Binder interactions with a muconolactone isomerase domain-containing protein

The binder covered a largely helical surface of a muconolactone isomerase domain-containing protein from Phaeodactylibacter, where nonpolar side chains lay among charged ones.

Target sequence: MIEFDLPQTFDEEFMALIPKQRYIINTMLADGRVKAYSLSMDRSKLWAIMTGTSEFEVMENIAQLPLSEYMSPNISELMFHNTSDAVMQFSLN

Starting 87-residue minibinder: SFNLSKFVRRFLEVTKEILEEEGYDLELSDELLEKMEKVFKKPYEEAKEEFVEGILKEIGAEGNEELREMIKMWFEDAYIFMEPVLN

This is the structural model for those sequences.
């Protein structure tokens, strides 16, 4: 789990980079490096569930995000992650 | 304060970069920049429609529905952060 602190104000460069951020995030969703991402209603926080073989690999993938210099990541390693979609999509025996 | 002309130029530059990765060339003329500055002053639904269709027309991809949805998403995501400064 990564919690990103977003800046209090958004300049022109930040807002212009949003499409590229989305494009790169969609690539990571497709290849499984990202499992979920969410924006708070007040736009102060962004959360992601990311996969990786090490914290270093996760940090390298965070650095690929065009907005990484505007965001402060706080990384929490998860013992497990469960979602309602995963439960509903699988017929548990 | 927010500078619309600066935002529009950068947003189009970033859009061009992504479109090049998708195999399309967007030419950034002064005419396109001026047009898009007017587009971003319009109400959300009009601005979105005109941006998406305007970009597709410039690159000759009006029939590409997958690309249309991608461009729409780029506008929608940026608007979440722009709305407070546009109103």
């Amino acid at each position: 789990m990564i919690e990103f602190d977003l800046p209090q104000t958004f300049d022109e460069e930040f807002m212009a980079l949003i499409p590229k951020q989305r494009y790169i995030i969609n690539t990571m969703l497709a290849d499984g490096r990202v499992k979920a991402y969410s924006l708070s209603m007040d736009r102060s926080k962004l959360w992601a569930i990311m996969t990786g073989t090490s914290e270093f690999e996760v940090m390298e993938n965070i650095a690929q995000l065009p907005l990484s210099e505007y965001m402060s990541p706080n990384i929490s390693e998860l013992m497990f992650h469960n979602t309602s979609d995963a439960v509903m999509q699988f017929s548990l025996n | 304060s927010f500078n619309l002309s600066k935002f529009v130029r950068r947003f189009l530059e970033v859009t061009k970069e992504i479109l090049e990765e998708e195999g399309y060339d967007l030419e950034l003329s002064d005419e396109l920049l001026e047009k898009m500055e007017k587009v971003f002053k319009k109400p959300y639904e009009e601005a979105k429609e005109e941006f998406v269709e305007g970009i597709l027309k410039e690159i000759g991809a009006e029939g590409n529905e997958e690309l249309r949805e991608m461009i729409k998403m780029w506008f929608e995501d940026a608007y979440i952060f722009m709305e407070p400064v546009l109103n």

The target's helical stretch from Glu12 to Tyr23, together with nearby Phe10, Leu39 and Arg43, faced the binder's N-terminal loop and helices 1 and 4. All structures and effects on binding described here were computed, and none was tested experimentally. Mutations refer to the binder, and each candidate was built on and compared with the running best, initially the starting design.

(1) In the presence of V14Q and I18Y, predicted binding appeared diminished. On helix 1, Gln14 kept the target's Leu17 but lost Ala16, while Tyr18 kept Tyr23 but lost Pro19 and Lys20. The binder's Glu22 also lost its hydrogen bond to Tyr23. Compact aliphatic residues may suit this face better.

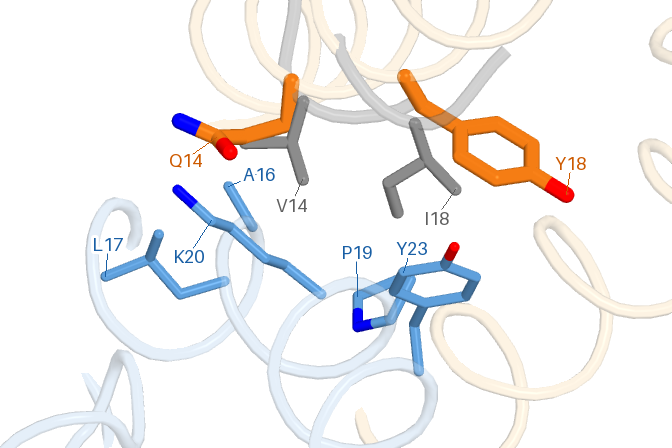
V14Q and I18Y beside target Ala16, Leu17, Pro19, Lys20 and Tyr23, with old side chains gray, new ones orange and target residues blue. The close-ups each come from a single predicted structure, whose polar contacts are dashed; a bond that most other predictions lack is treated as absent in the text.

(2) E22D and D77P left the binder's modelled hold on the target looser. The shorter Asp22 scarcely reached the target's Tyr23, losing the hydrogen bond. Pro77 gave up a salt bridge to the target's Arg22 and, lacking a backbone amide hydrogen, may have disturbed helix 4.

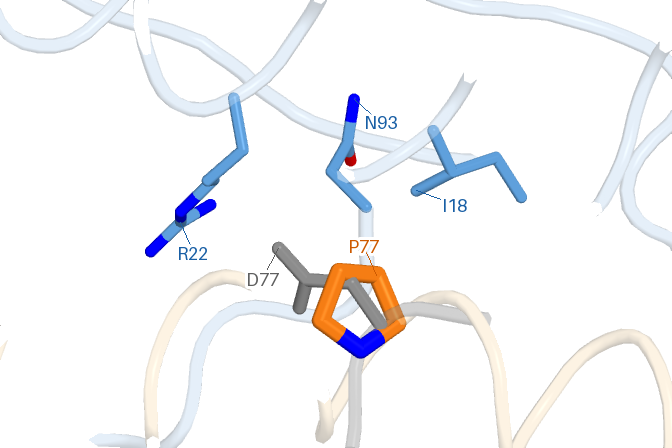
D77P with target Ile18, Arg22 and Asn93.

(3) For F2A, K6E and F81Y, our model estimated greatly diminished binding and could not place the binder reliably. Ala2 removed a ring from the target's Glu12 and Met15, Glu6 introduced a like charge where lysine had met Glu12, and Tyr81 added a hydroxyl to a ring in mostly nonpolar surroundings. Any of these could have contributed.

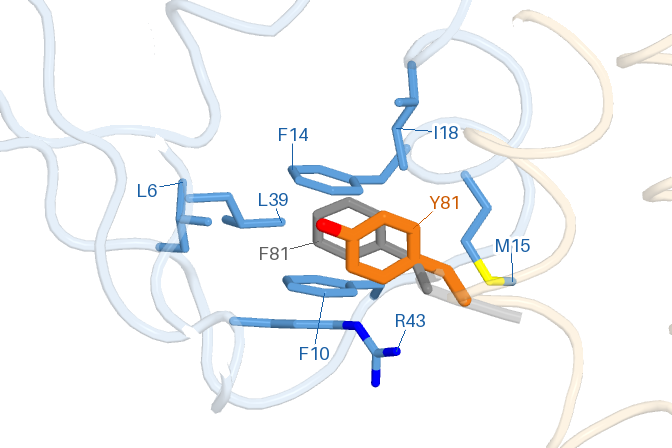
F81Y with target Leu6, Phe10, Phe14, Met15, Ile18, Leu39 and Arg43.

(4) The predicted outcome of G54S and I80E was a more stable complex, which became the running best. Glu80, on helix 4, kept the backbone hydrogen bond to the target's Arg43 and added a salt bridge to Arg22, plausibly suiting this basic patch better than isoleucine. Position 54 made no lasting target contact, although serine might have steadied helix 3.

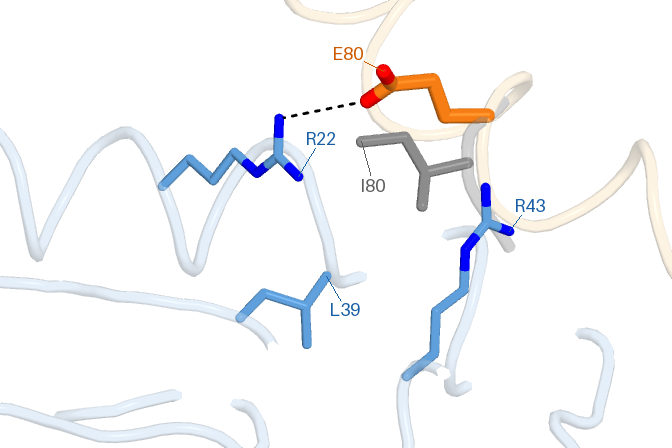
I80E with target Arg22, Leu39 and Arg43.

(5) The candidate carrying F11W, E80I and M82W was predicted to bind less strongly than the running best. The tryptophans reached only what their predecessors had, the target's Ala16 and Pro19 from position 11 and Met15 from position 82. Restoring Ile80 removed the Arg22 salt bridge, and binder residues 77 and 78 lost contact with Pro19.

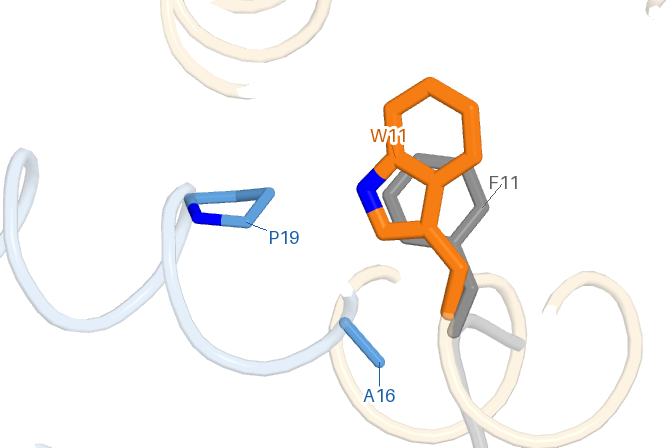
F11W with target Ala16 and Pro19.

(6) With E21D and F81H, computed binding appeared essentially unaffected, and neither was retained. Asp21 added a hydrogen bond to the target's Tyr23. His81 lost the target's Phe14 and Leu39 but touched Met15 and hydrogen-bonded to Arg43, so polar gains may have offset lost packing.

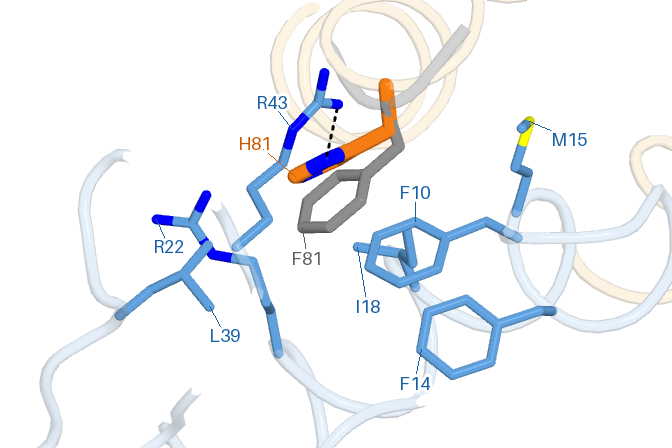
F81H with target Phe10, Phe14, Met15, Ile18, Arg22, Leu39 and Arg43.

(7) I18L and M82V left the predicted hold tighter, and both were carried forward. Leu18 still lay against the target's Pro19, Lys20 and Tyr23, and Val82 against Met15. The binder's Trp74 gained Tyr23, while binder residues 11 and 14 lost Ala16. These exchanges did not clearly explain the improvement.

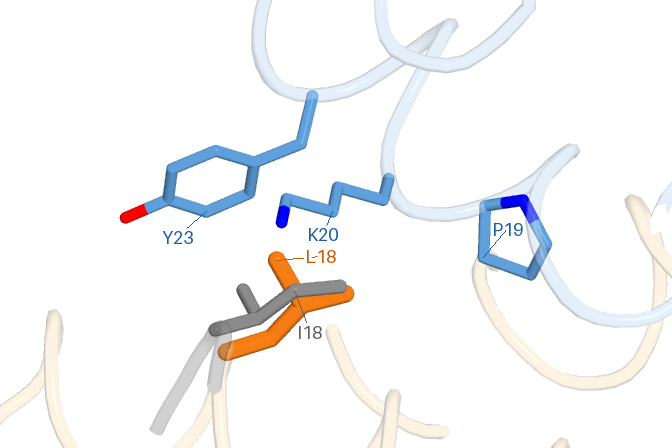
I18L with target Pro19, Lys20 and Tyr23.

(8) Our model estimated that E17Q and A78W changed binding little, so the running best stood. Gln17 replaced the salt bridge to the target's Lys20 with a hydrogen bond. Alanine had rested on the target's Pro19, whereas the much larger Trp78 only grazed Met15, Ile18 and Pro19.

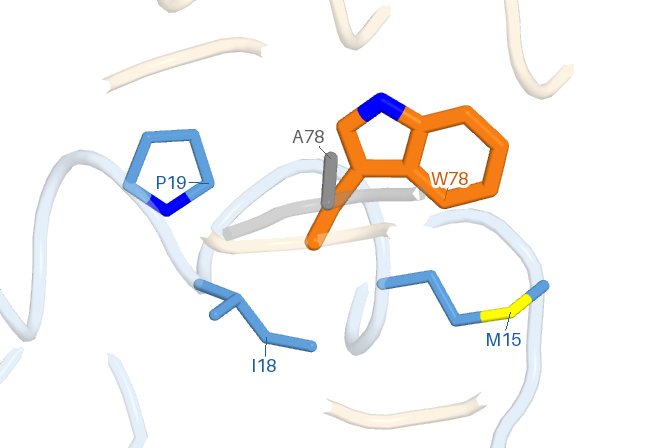
A78W with target Met15, Ile18 and Pro19.

(9) Together, N3D, D77E and F81W stabilized the modelled complex, giving a new running best. Trp81 occupied the same site as phenylalanine, among the target's Phe10, Phe14, Met15, Ile18, Leu39 and Arg43, and perhaps filled it more completely. Asp3 kept its backbone hydrogen bond to the target's Glu12 and added packing there. Glu77 stayed against Pro19 and Arg22, but binder positions 77 and 80 both lost their salt bridges to Arg22, suggesting that these were dispensable.

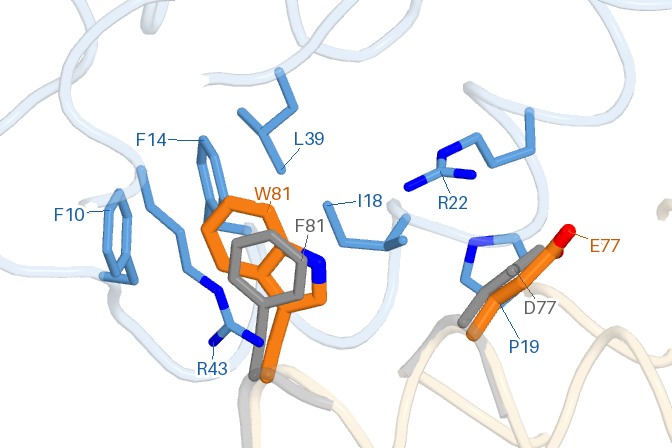
F81W and D77E with target Phe10, Phe14, Ile18, Pro19, Arg22, Leu39 and Arg43.

(10) With E17Y, W81R and V82N, the candidate was expected to bind less strongly than the running best. Tyr17 lay against the target's Lys20 without a salt bridge, Arg81 and Asn82 made no stable target contact, and the binder shifted. A mostly nonpolar site bordered by Arg43 probably accommodated another arginine poorly.

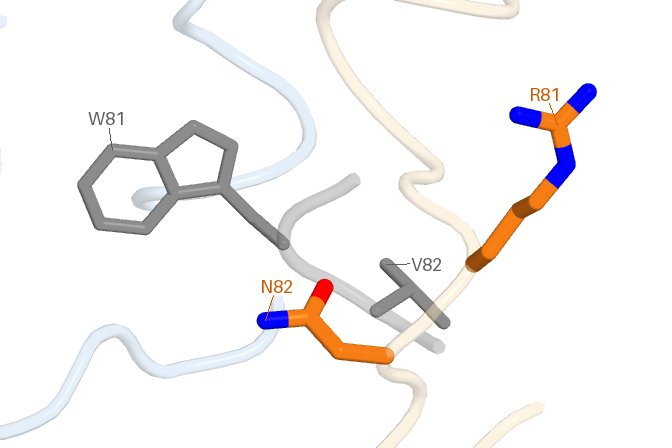
W81R and V82N, with the old binder laid onto the new pose.

(11) In the presence of F11L and E17Q, predicted binding appeared about the same, and neither was kept. Leu11 touched the target's Ala16 instead of Pro19, and Gln17 again hydrogen-bonded to Lys20. A neutral polar partner therefore seemed adequate for this lysine.

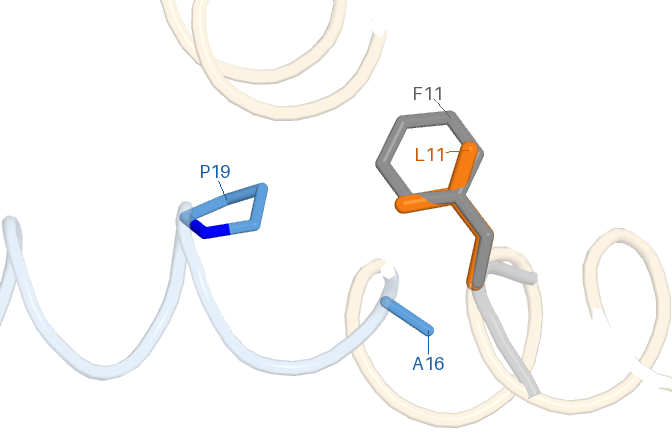
F11L with target Ala16 and Pro19.

(12) F2H and E17D left the computed hold much looser. Asp17 preserved the salt bridge to the target's Lys20, whereas His2 lost the packing on Glu12 and Met15. The more polar ring in the N-terminal loop was thus the likelier cause, although it was not tested alone.

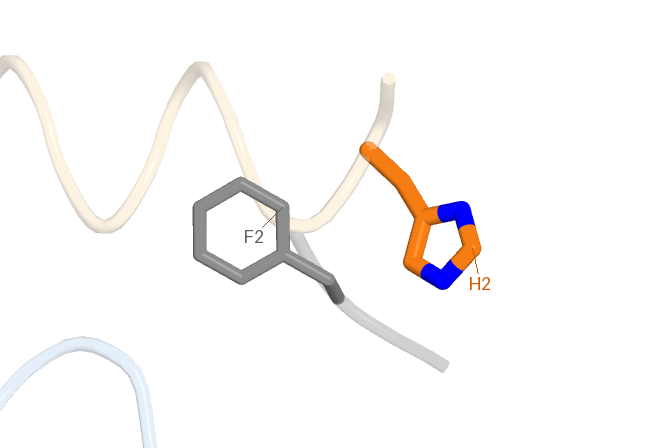
F2H, with the old binder laid onto the new pose.

(13) Our model estimated that F7K and M70I sharply diminished binding, leaving no dependable placement. The binder's Phe7 had covered the target's Glu12, Met15 and Ala16 from helix 1, whereas Met70 had only brushed Tyr23. Replacing the broad nonpolar ring with a charged chain probably mattered more.

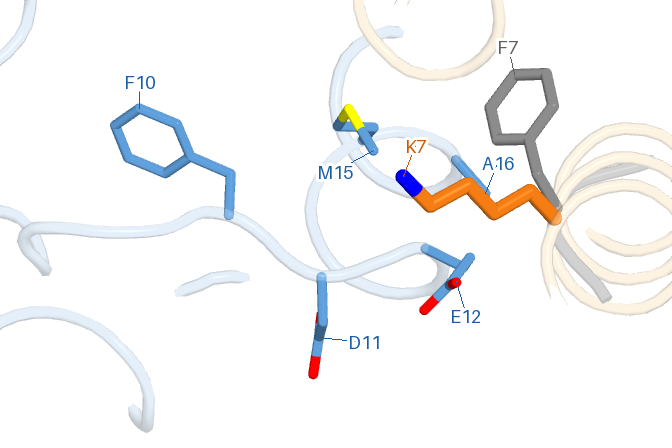
F7K, laid onto the earlier design's pose, with target Phe10, Asp11, Glu12, Met15 and Ala16.

(14) The predicted outcome of F7E and V14F was a greatly destabilized complex of uncertain geometry. Glu7 would bring a negative charge near the target's Glu12 and Glu13, and a phenylalanine at binder position 14 might crowd Leu17, which valine had touched. Neither charge at position 7 appeared to substitute for the ring.

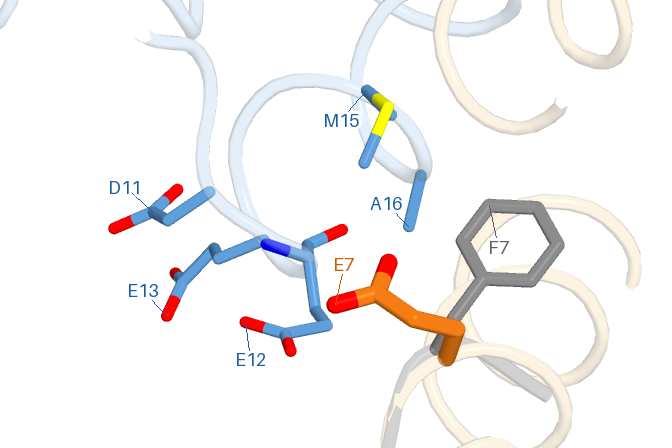
F7E, laid onto the earlier design's pose, with target Asp11, Glu12, Glu13, Met15 and Ala16.

(15) The F7L and E22D candidate was predicted to bind far less strongly than the running best. Leu7 retained the target's Glu12 and Ala16 but missed Met15, suggesting that hydrophobicity without the ring's reach was insufficient. Asp22 again lost the hydrogen bond to Tyr23 and may have shared responsibility.

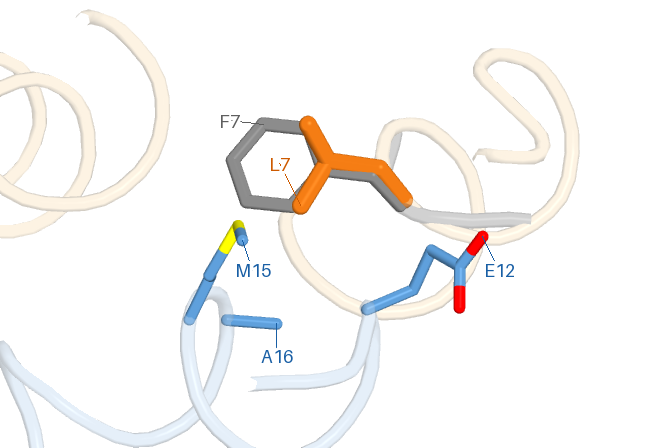
F7L with target Glu12, Met15 and Ala16.

(16) With K6Q and E77L, modelled binding appeared largely unaffected, and the running best remained. Gln6 still met the target's Glu12, and Leu77 still met Pro19 and Arg22. Both positions apparently contributed through packing more than charge.

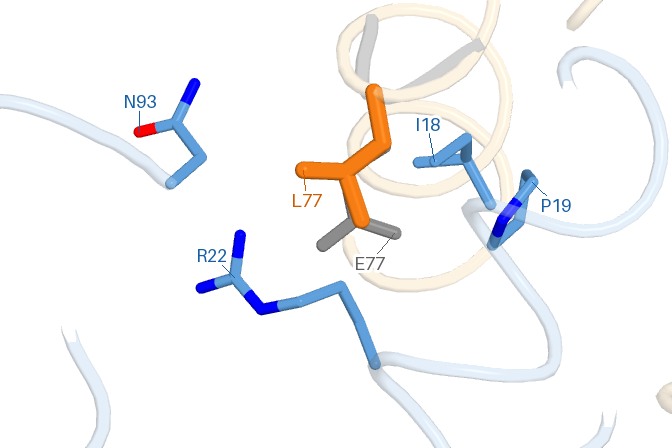
E77L with target Ile18, Pro19, Arg22 and Asn93.

(17) R10Y and E17L left the predicted hold far looser, with no trustworthy binding arrangement. They removed helix 1's salt bridges to the target's Glu13 and Lys20, respectively. Since glutamine had been tolerated at position 17, losing Arg10, or losing both charged pairings together, was a plausible cause.

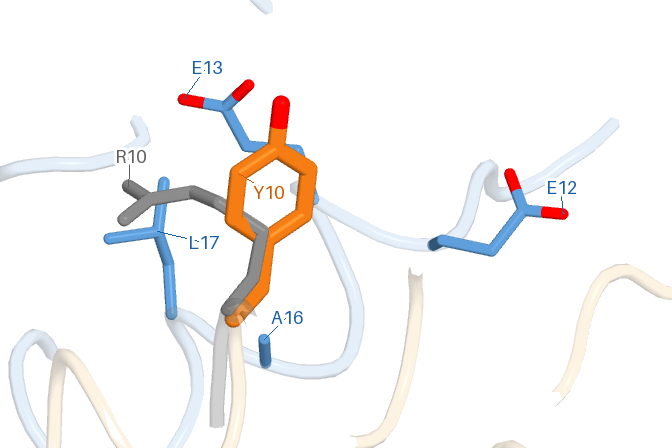
R10Y, laid onto the earlier design's pose, with target Glu12, Glu13, Ala16 and Leu17.

(18) For F11M, L18A and E77R, our model estimated severely diminished binding. Met11 moved from the target's Pro19 to Ala16, as the tolerated leucine had. More likely causes were Ala18, which no longer reached Pro19, Lys20 or Tyr23, and Arg77, which placed a positive charge beside the target's Arg22.

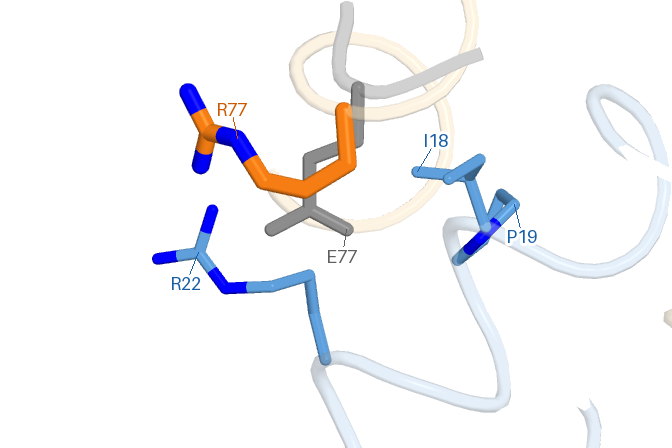
E77R with target Ile18, Pro19 and Arg22.

(19) F7G and V82K strongly destabilized the computed complex. Without a side chain, Gly7 made only marginal contact, and the binder's Phe2 also came away from the target's Glu12 and Met15. Lys82 kept Met15 and formed a salt bridge to Glu12, which apparently could not compensate for the lost aromatic packing.

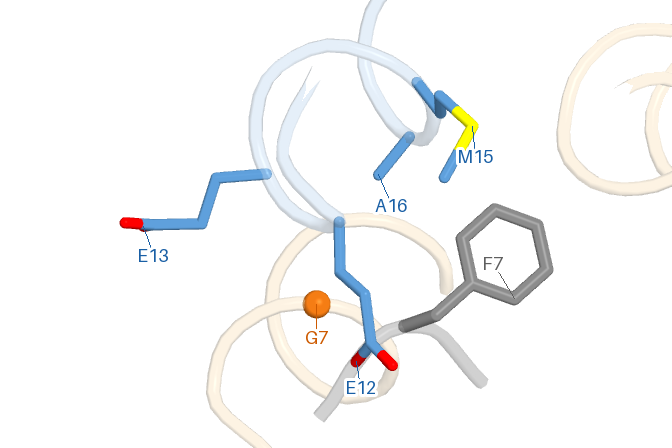
F7G with target Glu12, Glu13, Met15 and Ala16.

The best design overall was candidate 9, which carried N3D, I18L, G54S, D77E, I80E, F81W and M82V. It had a confidently modelled interface and was predicted to bind far better than the starting design.

Final sequence: SFDLSKFVRRFLEVTKELLEEEGYDLELSDELLEKMEKVFKKPYEEAKEEFVESILKEIGAEGNEELREMIKMWFEEAYEWVEPVLN

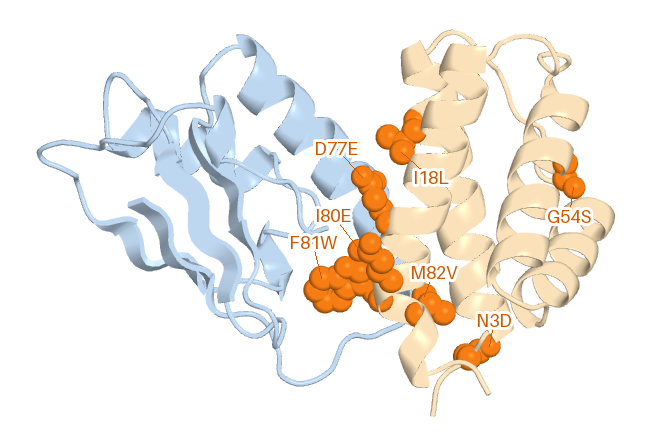
The final complex, with the target pale blue, the binder pale orange and side chains differing from the start as orange spheres.

The predictions favored aromatic packing around the target's Met15, supplied by binder Phe2, Phe7 and Trp81, with the last extending to Phe10, Phe14, Ile18 and Leu39. Along helix 1, they favored arginine at position 10 for the target's Glu13, valine at 14 for Leu17, an acid or amide at 17 for Lys20, leucine at 18 for Pro19 and Tyr23, and a glutamate at 22 long enough to reach Tyr23. On helix 4, the best design placed Glu80 beside the target's arginines and Val82 against Met15, while position 77 accepted an acid or leucine.

Candidates fared worse when they replaced Phe2 or Phe7, put alanine or tyrosine at 18, shortened Glu22, or introduced proline at 77 or arginine at 77 or 81. Because mutations were always combined, these individual preferences remained inferences.